Interviewer: The target is a DUF2441 domain-containing protein from the Rhizobium/Agrobacterium group.

Target sequence: MAIFYHCAPVKLGVGSIIEPGNWGRVITIWAYRHNLYHREMVFEHVRQIMKPEAPSRMEALFACLSLDEARSYCAVEDQKSALIYECETLDDDANTYIAPLNAFSMKTVEYDMALQYWHAAFPLSEASTALTNFMGVGRVAYEVVTMSRLRVISPAIDPFG

Starting minibinder: MTKEEAFEIVFNSDDEEEIRQAAIRLLKIAQDNPDAISPSQMYNVAVKAYWLGVEPEEVEEVD

In silico complex, binder last:
């Protein structure tokens, strides 16, 4: 069991279960004409080449490793209405990777962003020592990409305070 | 309704129907000009529209 912080723009109750694949469904329905969908297709293509053992972003669920990272994520873009939920994993054997959010800040083509993202991605099982040391520095943001369901275990947390 | 007004509603309103209408407007803006909405903005609007049950034809019918 792991504890992750999930950002969502909707109100969820304690005990709510969040299924993987929501992002892939949402962008397929609403963003298929938008660069957001096209970027995700590039990321999926690169995953299949470089890190096929990692979960597809189209099928996965996304979270942050800490509350501080979740707050930073919510504050960086026009995501002011997002709410943060502390969650526990329900599927401990589920494929779960840690990947760098700073790939999205590169001023370059999406293919290069995807190369950086998947090159630097690593399985959660390799993260425990690195996460402990990294949390003291706070310089590189990561996201969790997981095939696990999450259960909400906290009320909504205000990203700003 | 301007893009900025619609985002204000989507992010700050407590009224689900008001949020639905603002999200529909933003999705139409994005359909007409994908560059008007950033990927992060698109993510947030699309998730809210999905959770609030917005149907694709509601967006197609916006003037």
């Amino acid at each position: 069991m792991a504890i992750f912080y999930h950002c969502a723009p909707v109100k969820l109750g304690v005990g709510s279960i969040i299924e993987p694949g929501n992002w892939g469904r949402v962008i397929t329905i609403w963003a298929y004409r938008h660069n957001l969908y096209h970027r995700e297709m590039v990321f999926e293509h690169v995953r299949q080449i470089m890190k096929p053992e990692a979960p597809s972003r189209m099928e996965a669920l996304f979270a942050c490793l800490s509350l501080d990272e979740a707050r930073s994520y919510c504050a960086v873009e026009d995501q002011k209405s997002a709410l943060i939920y502390e969650c526990e994993t329900l599927d401990d054997d589920a494929n779960t990777y840690i990947a760098p959010l700073n790939a999205f800040s590169m001023k370059t083509v999406e293919y290069d962003m995807a190369l950086q993202y998947w090159h630097a991605a690593f399985p959660l099982s390799e993260a425990s020592t690195a996460l402990t040391n990294f949390m003291g520095v706070g310089r590189v943001a990561y996201e969790v990409v997981t095939m696990s369901r999450l259960r909400v275990i906290s009320p909504a947390i205000d990203p700003f305070g | 309704m301007t893009k900025e007004e619609a985002f204000e509603i989507v992010f700050n309103s407590d009224d689900e129907e008001e949020i639905r209408q603002a999200a529909i407007r933003l999705l139409k803006i994005a359909q007409d000009n994908p560059d008007a909405i950033s990927p992060s903005q698109m993510y947030n609007v699309a998730v809210k529209a999905y959770w609030l049950g917005v149907e694709p034809e509601e967006v197609e019918e916006v003037d």

Designer: Every structure and binding outcome here comes from prediction rather than measurement.

Interviewer: The first mutant combines F11M and Q41M. In the binder, F11 on helix 1 rests against target S81, while Q41 on helix 3 has no stable partner. Should it bind worse than the starting design?

Designer: No, binding is predicted to be about the same, so the starting design stays. M11 only grazes target K80 and S81, M41 finds no partner, and binder P34 picks up target R33.

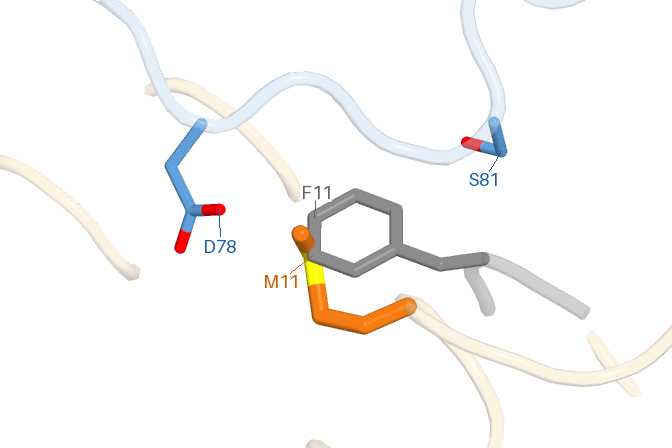
F11M near target D78 and S81, with the old side chain gray, the new one orange and target residues blue. Dashes in these pictures mark polar contacts in a single prediction; the description keeps to bonds found in a majority of the models.

Interviewer: The binder's loop residue P34 meets target H34 through packing and a backbone hydrogen bond, and A46 on helix 3 lies against target W30. Is P34A with A46R likely to hurt?

Designer: Yes, it is predicted to hurt badly. No reliable binding pose emerges. Arginine may be too large for the space beside target W30, though losing the proline could also matter.

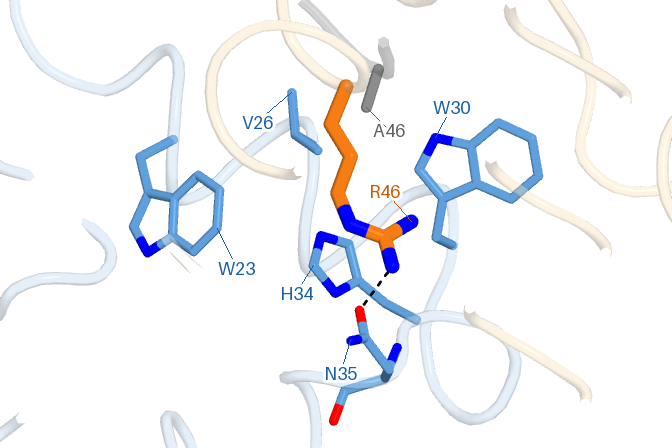
A46R with target W23, V26, W30, H34 and N35.

Interviewer: Y43 on binder helix 3 leans on target W23. In the model, does Y43K tighten or loosen the complex?

Designer: It tightens the modelled complex and becomes the running best. K43 still lies against target W23, and adds a hydrogen bond to target Y73 and a salt bridge with target E77. Lysine probably suits this spot because its hydrocarbon stem can cover a ring while its charged tip reaches polar partners.

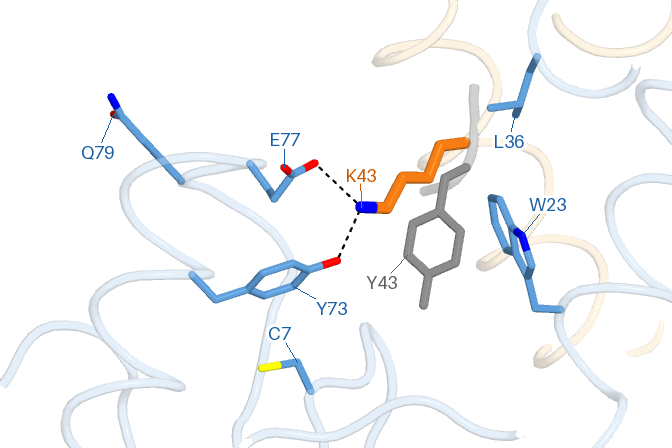
Y43K among target residues including W23, Y73 and E77.

Interviewer: Binder D14 sits in a loop without a lasting target contact, while M42 on helix 3 nestles among target W30, A31, H34 and L36. Should D14E with M42I bind worse than the running best?

Designer: Yes, it is predicted to bind worse. I42 keeps only target H34, and E14 stays unengaged. The lost packing is the likelier cause.

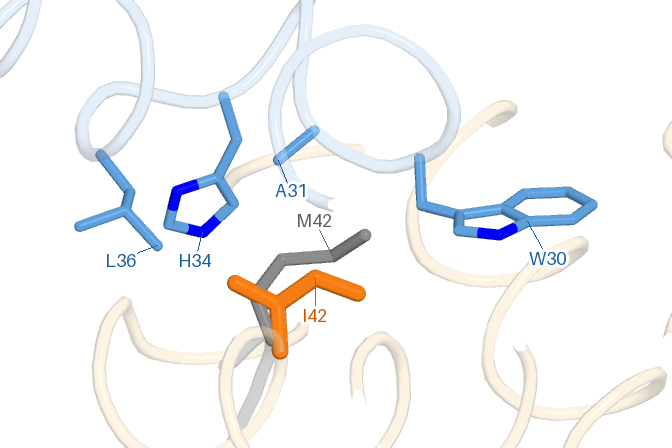
M42I with target W30, A31, H34 and L36.

Interviewer: Is M42I alone, replacing that same methionine, likely to hurt the interaction?

Designer: Yes, the predicted loss is large. I42 touches target H34 and L36 but loses W30 and A31. Isoleucine branches near the backbone and probably lacks methionine's flexible reach. The contacts don't explain why it fares worse without D14E.

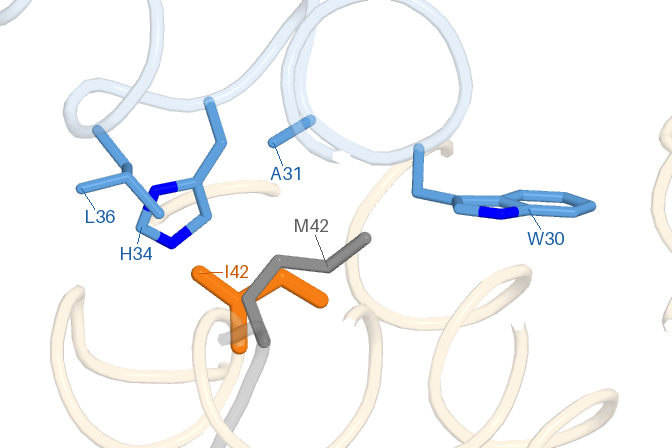
The single mutation M42I beside target W30, A31, H34 and L36.

Interviewer: L27 on binder helix 2 presses against target W30. Does L27F tighten or loosen the complex?

Designer: It loosens the modelled complex greatly, and the binder cannot be placed with confidence. Both side chains are hydrophobic, so the trouble is probably the size and shape of the rigid ring.

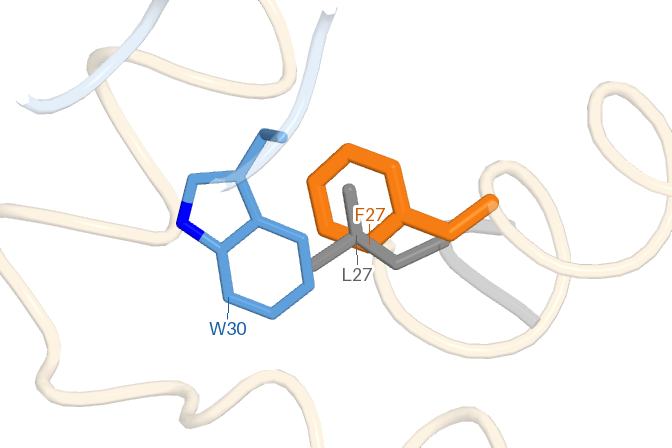
L27F beside target W30.

Interviewer: S38P changes a binder loop residue that brushes target H34. It comes with M42I, at the methionine touching target W30, A31, H34 and L36. Should this mutant bind worse?

Designer: Yes, far worse in the prediction, with no dependable pose. M42I is damaging enough alone to account for a large loss, so we learn little about the proline.

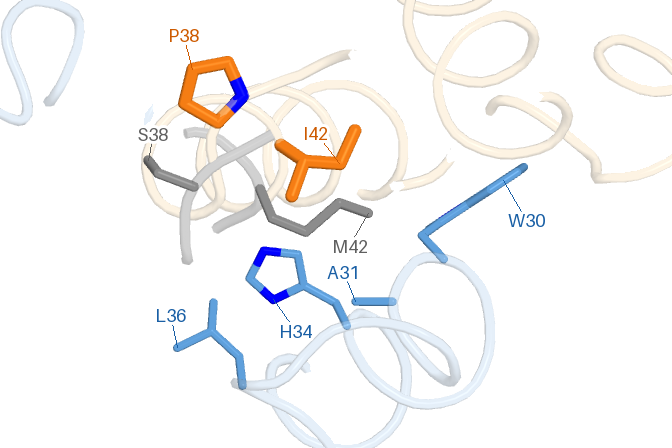
M42I and S38P with target W30, A31, H34 and L36.

Interviewer: On binder helix 3, N44 just reaches target S81, and A49 just reaches target W30. Is N44S with A49V likely to hurt?

Designer: Yes, it is expected to hurt severely, and the binder's placement becomes uncertain. Valine may crowd target W30, and both new residues are modest helix formers, but the two mutations' effects cannot be separated.

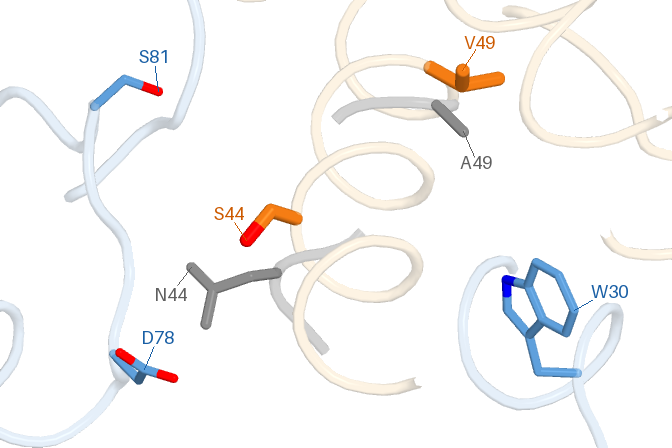
N44S and A49V with target W30, D78 and S81.

Interviewer: Binder V54, in a loop, and V59, on helix 4, both touch target W30. Do V54I and V59I together tighten or loosen the complex?

Designer: Neither; predicted binding is about unchanged, so the valines stay. Both isoleucines keep target W30, and binder A49 joins them. Binder K48 gains a hydrogen bond to the backbone of target P9, while binder Y50 loses one to target R25. A little extra aliphatic bulk seems tolerable here.

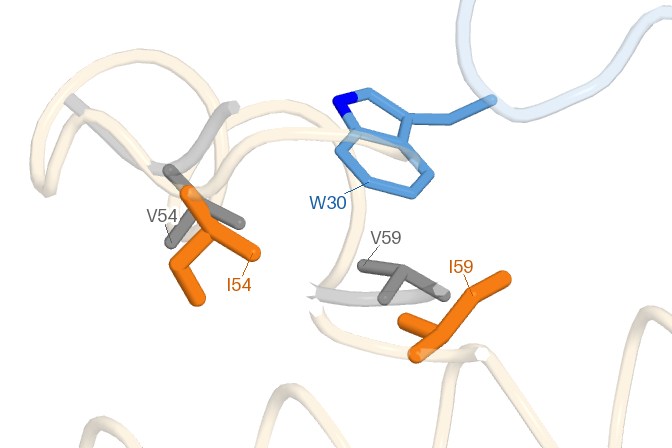
V54I and V59I around target W30.

Interviewer: P56 on binder helix 4 also sits against target W30. Should P56Y bind worse than the running best?

Designer: Yes, it is predicted to bind far worse, with no convincing pose. Compact proline probably fits against the tryptophan in a way that the much longer tyrosine cannot.

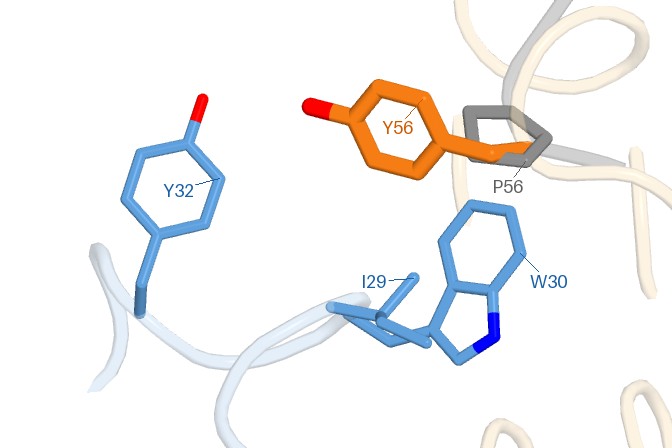
P56Y laid onto the earlier design's pose, with target I29, W30 and Y32.

Interviewer: Binder N44 skims target S81, and binder V59 contacts target W30. Is N44R with V59Y likely to hurt?

Designer: Yes, it is expected to hurt a great deal. The model finds no trustworthy arrangement. Both side chains grow considerably, so crowding at either site is plausible.

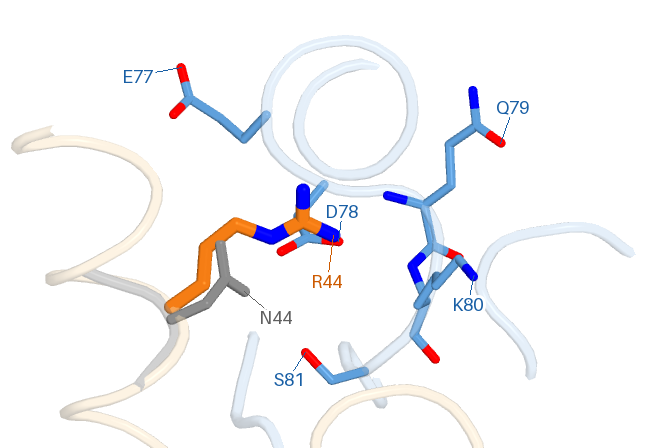
N44R overlaid on the earlier design's pose, with target residues E77 through S81.

Interviewer: On binder helix 3, P39 lies against target H34, while K48 makes light contact with target P9 and S81. Does P39Q with K48F tighten or loosen the complex?

Designer: It loosens the computed complex sharply, leaving no pose firm enough to read contacts from. Glutamine may lose the proline's packing without replacing it, or phenylalanine may fit poorly where a flexible lysine sat. Neither can be singled out.

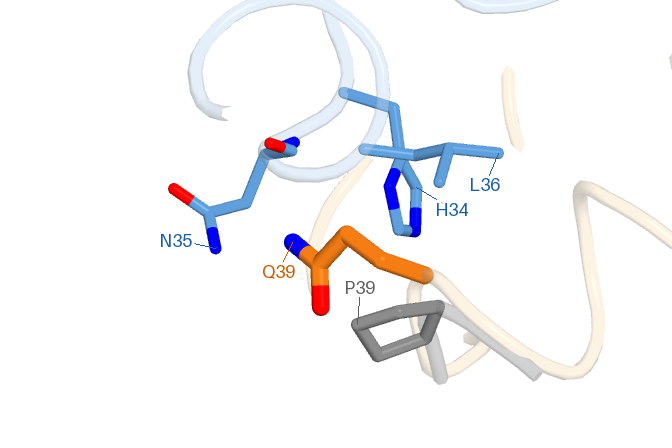
P39Q placed on the earlier design's pose, with target H34, N35 and L36.

Interviewer: Q31 on binder helix 2 has a backbone hydrogen bond with target R33, and binder N44 has that faint contact with target S81. Should Q31K with N44D bind worse?

Designer: Yes, predicted binding is worse than for the running best. Neither new residue holds a contact, and binder W51 loses target P9. Charge repulsion could contribute, since lysine lands near target R33 and aspartate near target D78.

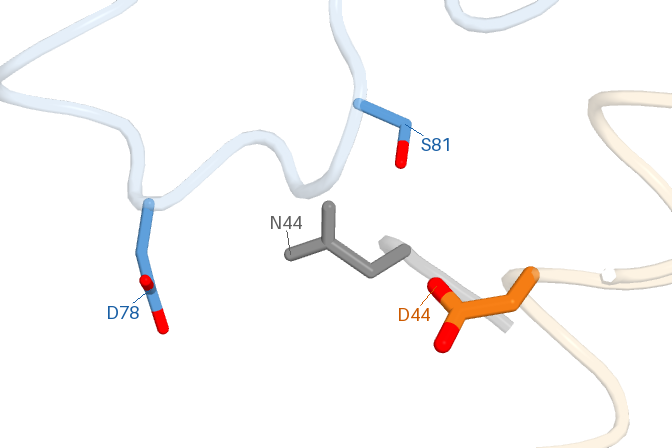
N44D near target D78 and S81.

Interviewer: In the running best, F11 rests on target K80, and P39 on target H34. Is F11L with P39Y likely to hurt?

Designer: No, it is predicted to help, and both mutations join Y43K in the running best. Binder Y39 lies against target N35, L36 and R39 and hydrogen bonds to target E110. L11 only skims target D78 through S81, and binder A49 settles against target W30. The tyrosine's broad ring and hydroxyl offer a plausible reason, though neither mutation is tested alone.

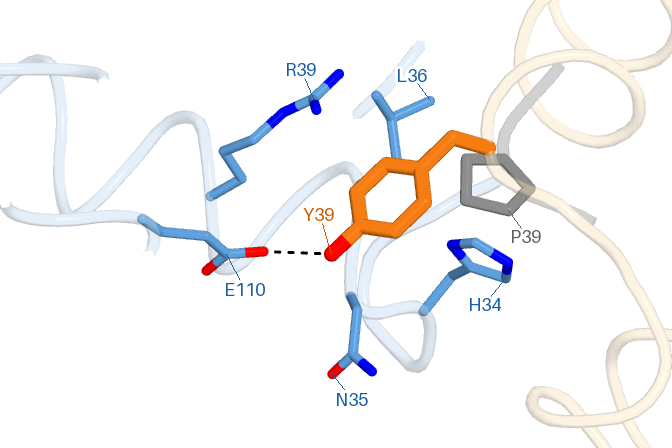
P39Y with target H34, N35, L36, R39 and E110.

Interviewer: Binder M42 still sits among target W30, A31, H34 and L36. Does M42F tighten or loosen the complex?

Designer: It loosens the modelled complex a great deal. F42 touches all four of the same residues, and binder V47 gains target V26. But binder Q31 and I37 lose their backbone hydrogen bonds to target R33 and H34, respectively, and binder P34 comes away from target R33. The stiff ring may wedge the neighbouring loops apart where methionine bends to fit.

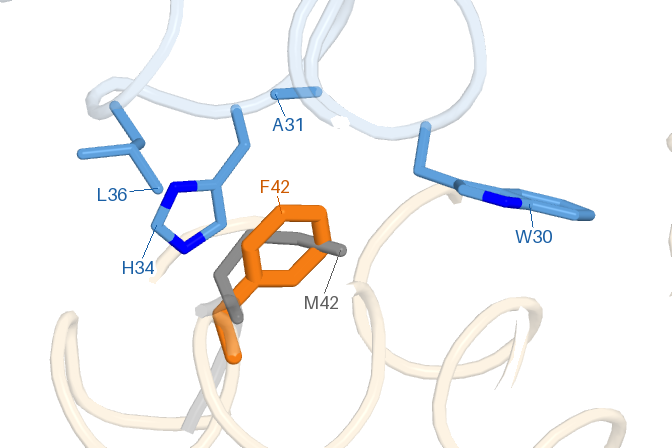
M42F among target W30, A31, H34 and L36.

Interviewer: V59W replaces the valine on binder helix 4 that touches target W30. Should it bind worse than the running best?

Designer: Yes, it is expected to bind far worse, and no credible pose remains. Isoleucine is tolerated here, while both mutants carrying an aromatic ring at this position do badly. That suggests there is little spare room beside target W30.

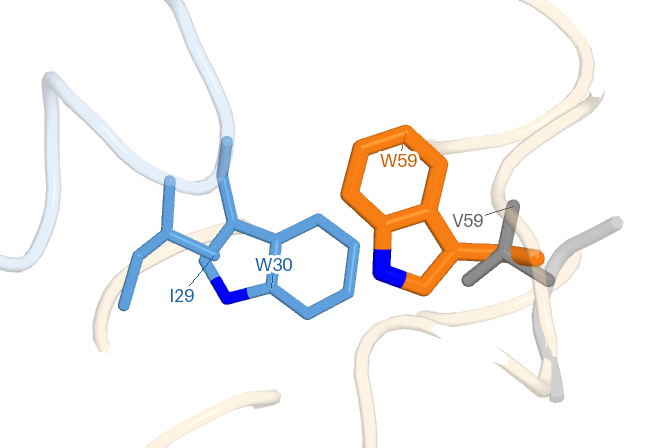
V59W laid onto the earlier design's pose, with target I29 and W30.

Interviewer: In the binder loop before helix 3, I37 has a backbone hydrogen bond with target H34, and S38 brushes the same histidine. Is I37L with S38G likely to hurt?

Designer: No, the predicted interaction stays about the same, and the running best is unchanged. L37 keeps the hydrogen bond and G38 the light contact, although binder P34 loses its packing against target H34, and binder A49 its packing against target W30. A bond made through the backbone probably depends little on which of these similar side chains is present.

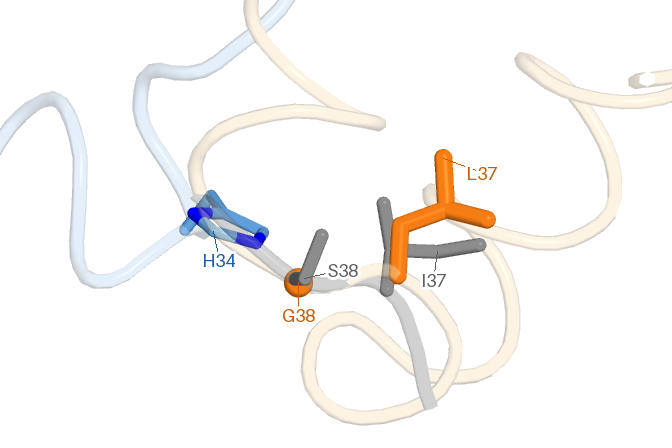
I37L and S38G beside target H34.

Interviewer: I37L, at the residue bonded to target H34, now comes with V54A, at the binder loop valine touching target W30. Does this pair tighten or loosen the complex?

Designer: It tightens the modelled complex, and both mutations enter the running best. L37 keeps its backbone bond and A54 still touches target W30. Elsewhere, binder L11 gains backbone hydrogen bonds with target S81 and binder L52 meets target V10, while binder M42 loses target W30. The smaller alanine may let the binder settle a little differently, but V54A is never tested alone, so the credit belongs to the pair.

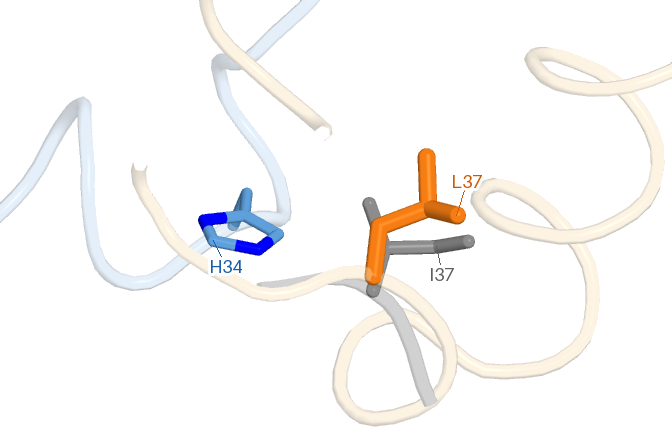
I37L beside target H34.

Interviewer: E8 on binder helix 1 has no regular partner on the target. Should E8D bind worse?

Designer: No, it is predicted to bind about the same, so glutamate stays. D8 is equally unengaged, as one might expect when an acidic side chain is shortened away from the interface.

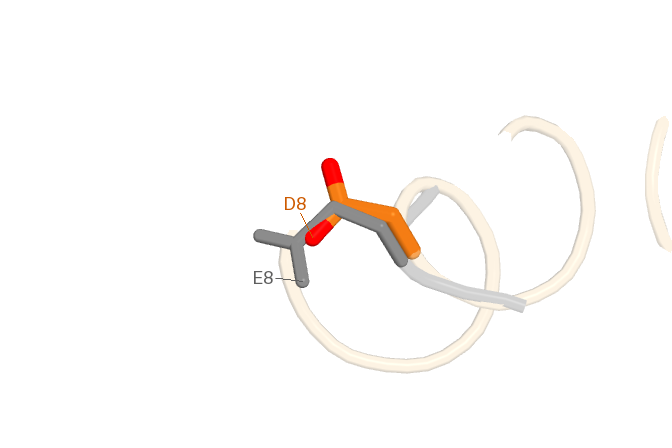
E8D, with no target residue close enough to be drawn.

Interviewer: Which design is best overall?

Designer: The one carrying F11L, I37L, P39Y, Y43K and V54A. It is predicted to bind far better than the starting design, and its interface is modelled with confidence.

Final minibinder: MTKEEAFEIVLNSDDEEEIRQAAIRLLKIAQDNPDALSYSQMKNVAVKAYWLGAEPEEVEEVD

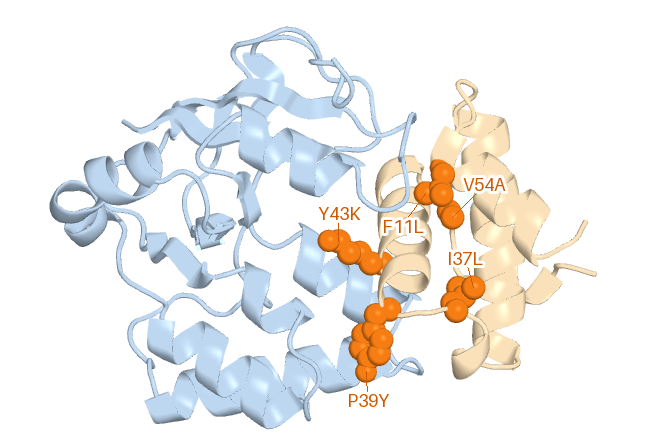
The whole final complex, with the target pale blue, the binder pale orange and side chains that differ from the start as orange spheres.

Interviewer: What does this target want from a binder?

Designer: The predictions favor a close-fitting hydrophobic cradle around target W30, built from binder L27, A46, A49, A54, P56 and V59. These side chains do best small or aliphatic. Isoleucine is tolerated at 54 and 59, but aromatic rings at 27, 56 or 59 bring large predicted losses, as do the paired mutants containing arginine at 46 or valine at 49.

Binder helix 3 carries much of the rest. At 42, the predictions favor flexible methionine against target A31, H34 and L36, over isoleucine or phenylalanine. At 43 they favor lysine, which covers target W23 and hydrogen bonds to target Y73, although its salt bridge with target E77 does not persist in the final model. Tyrosine at 39, introduced together with leucine at 11, reaches target E110. Polar binder S40, N44 and K48 hydrogen bond to target E77, Q79 and S81, respectively, and every mutant replacing N44 fares worse, though always with a second mutation. Binder V47, W51 and L52 cover target P9 and V10 between them, and binder Y50 lies along target N22, R25, V26 and I29, but no alternatives are tested at those positions.

Backbone hydrogen bonds hold the edges, from binder V10 and L11 to the target loop at K80 and S81, and from binder Q31, P34 and L37 to the target loop at R33 and H34. The predictions favor keeping those loops close, and avoiding added bulk around target W30 or at binder position 42 that could push them away.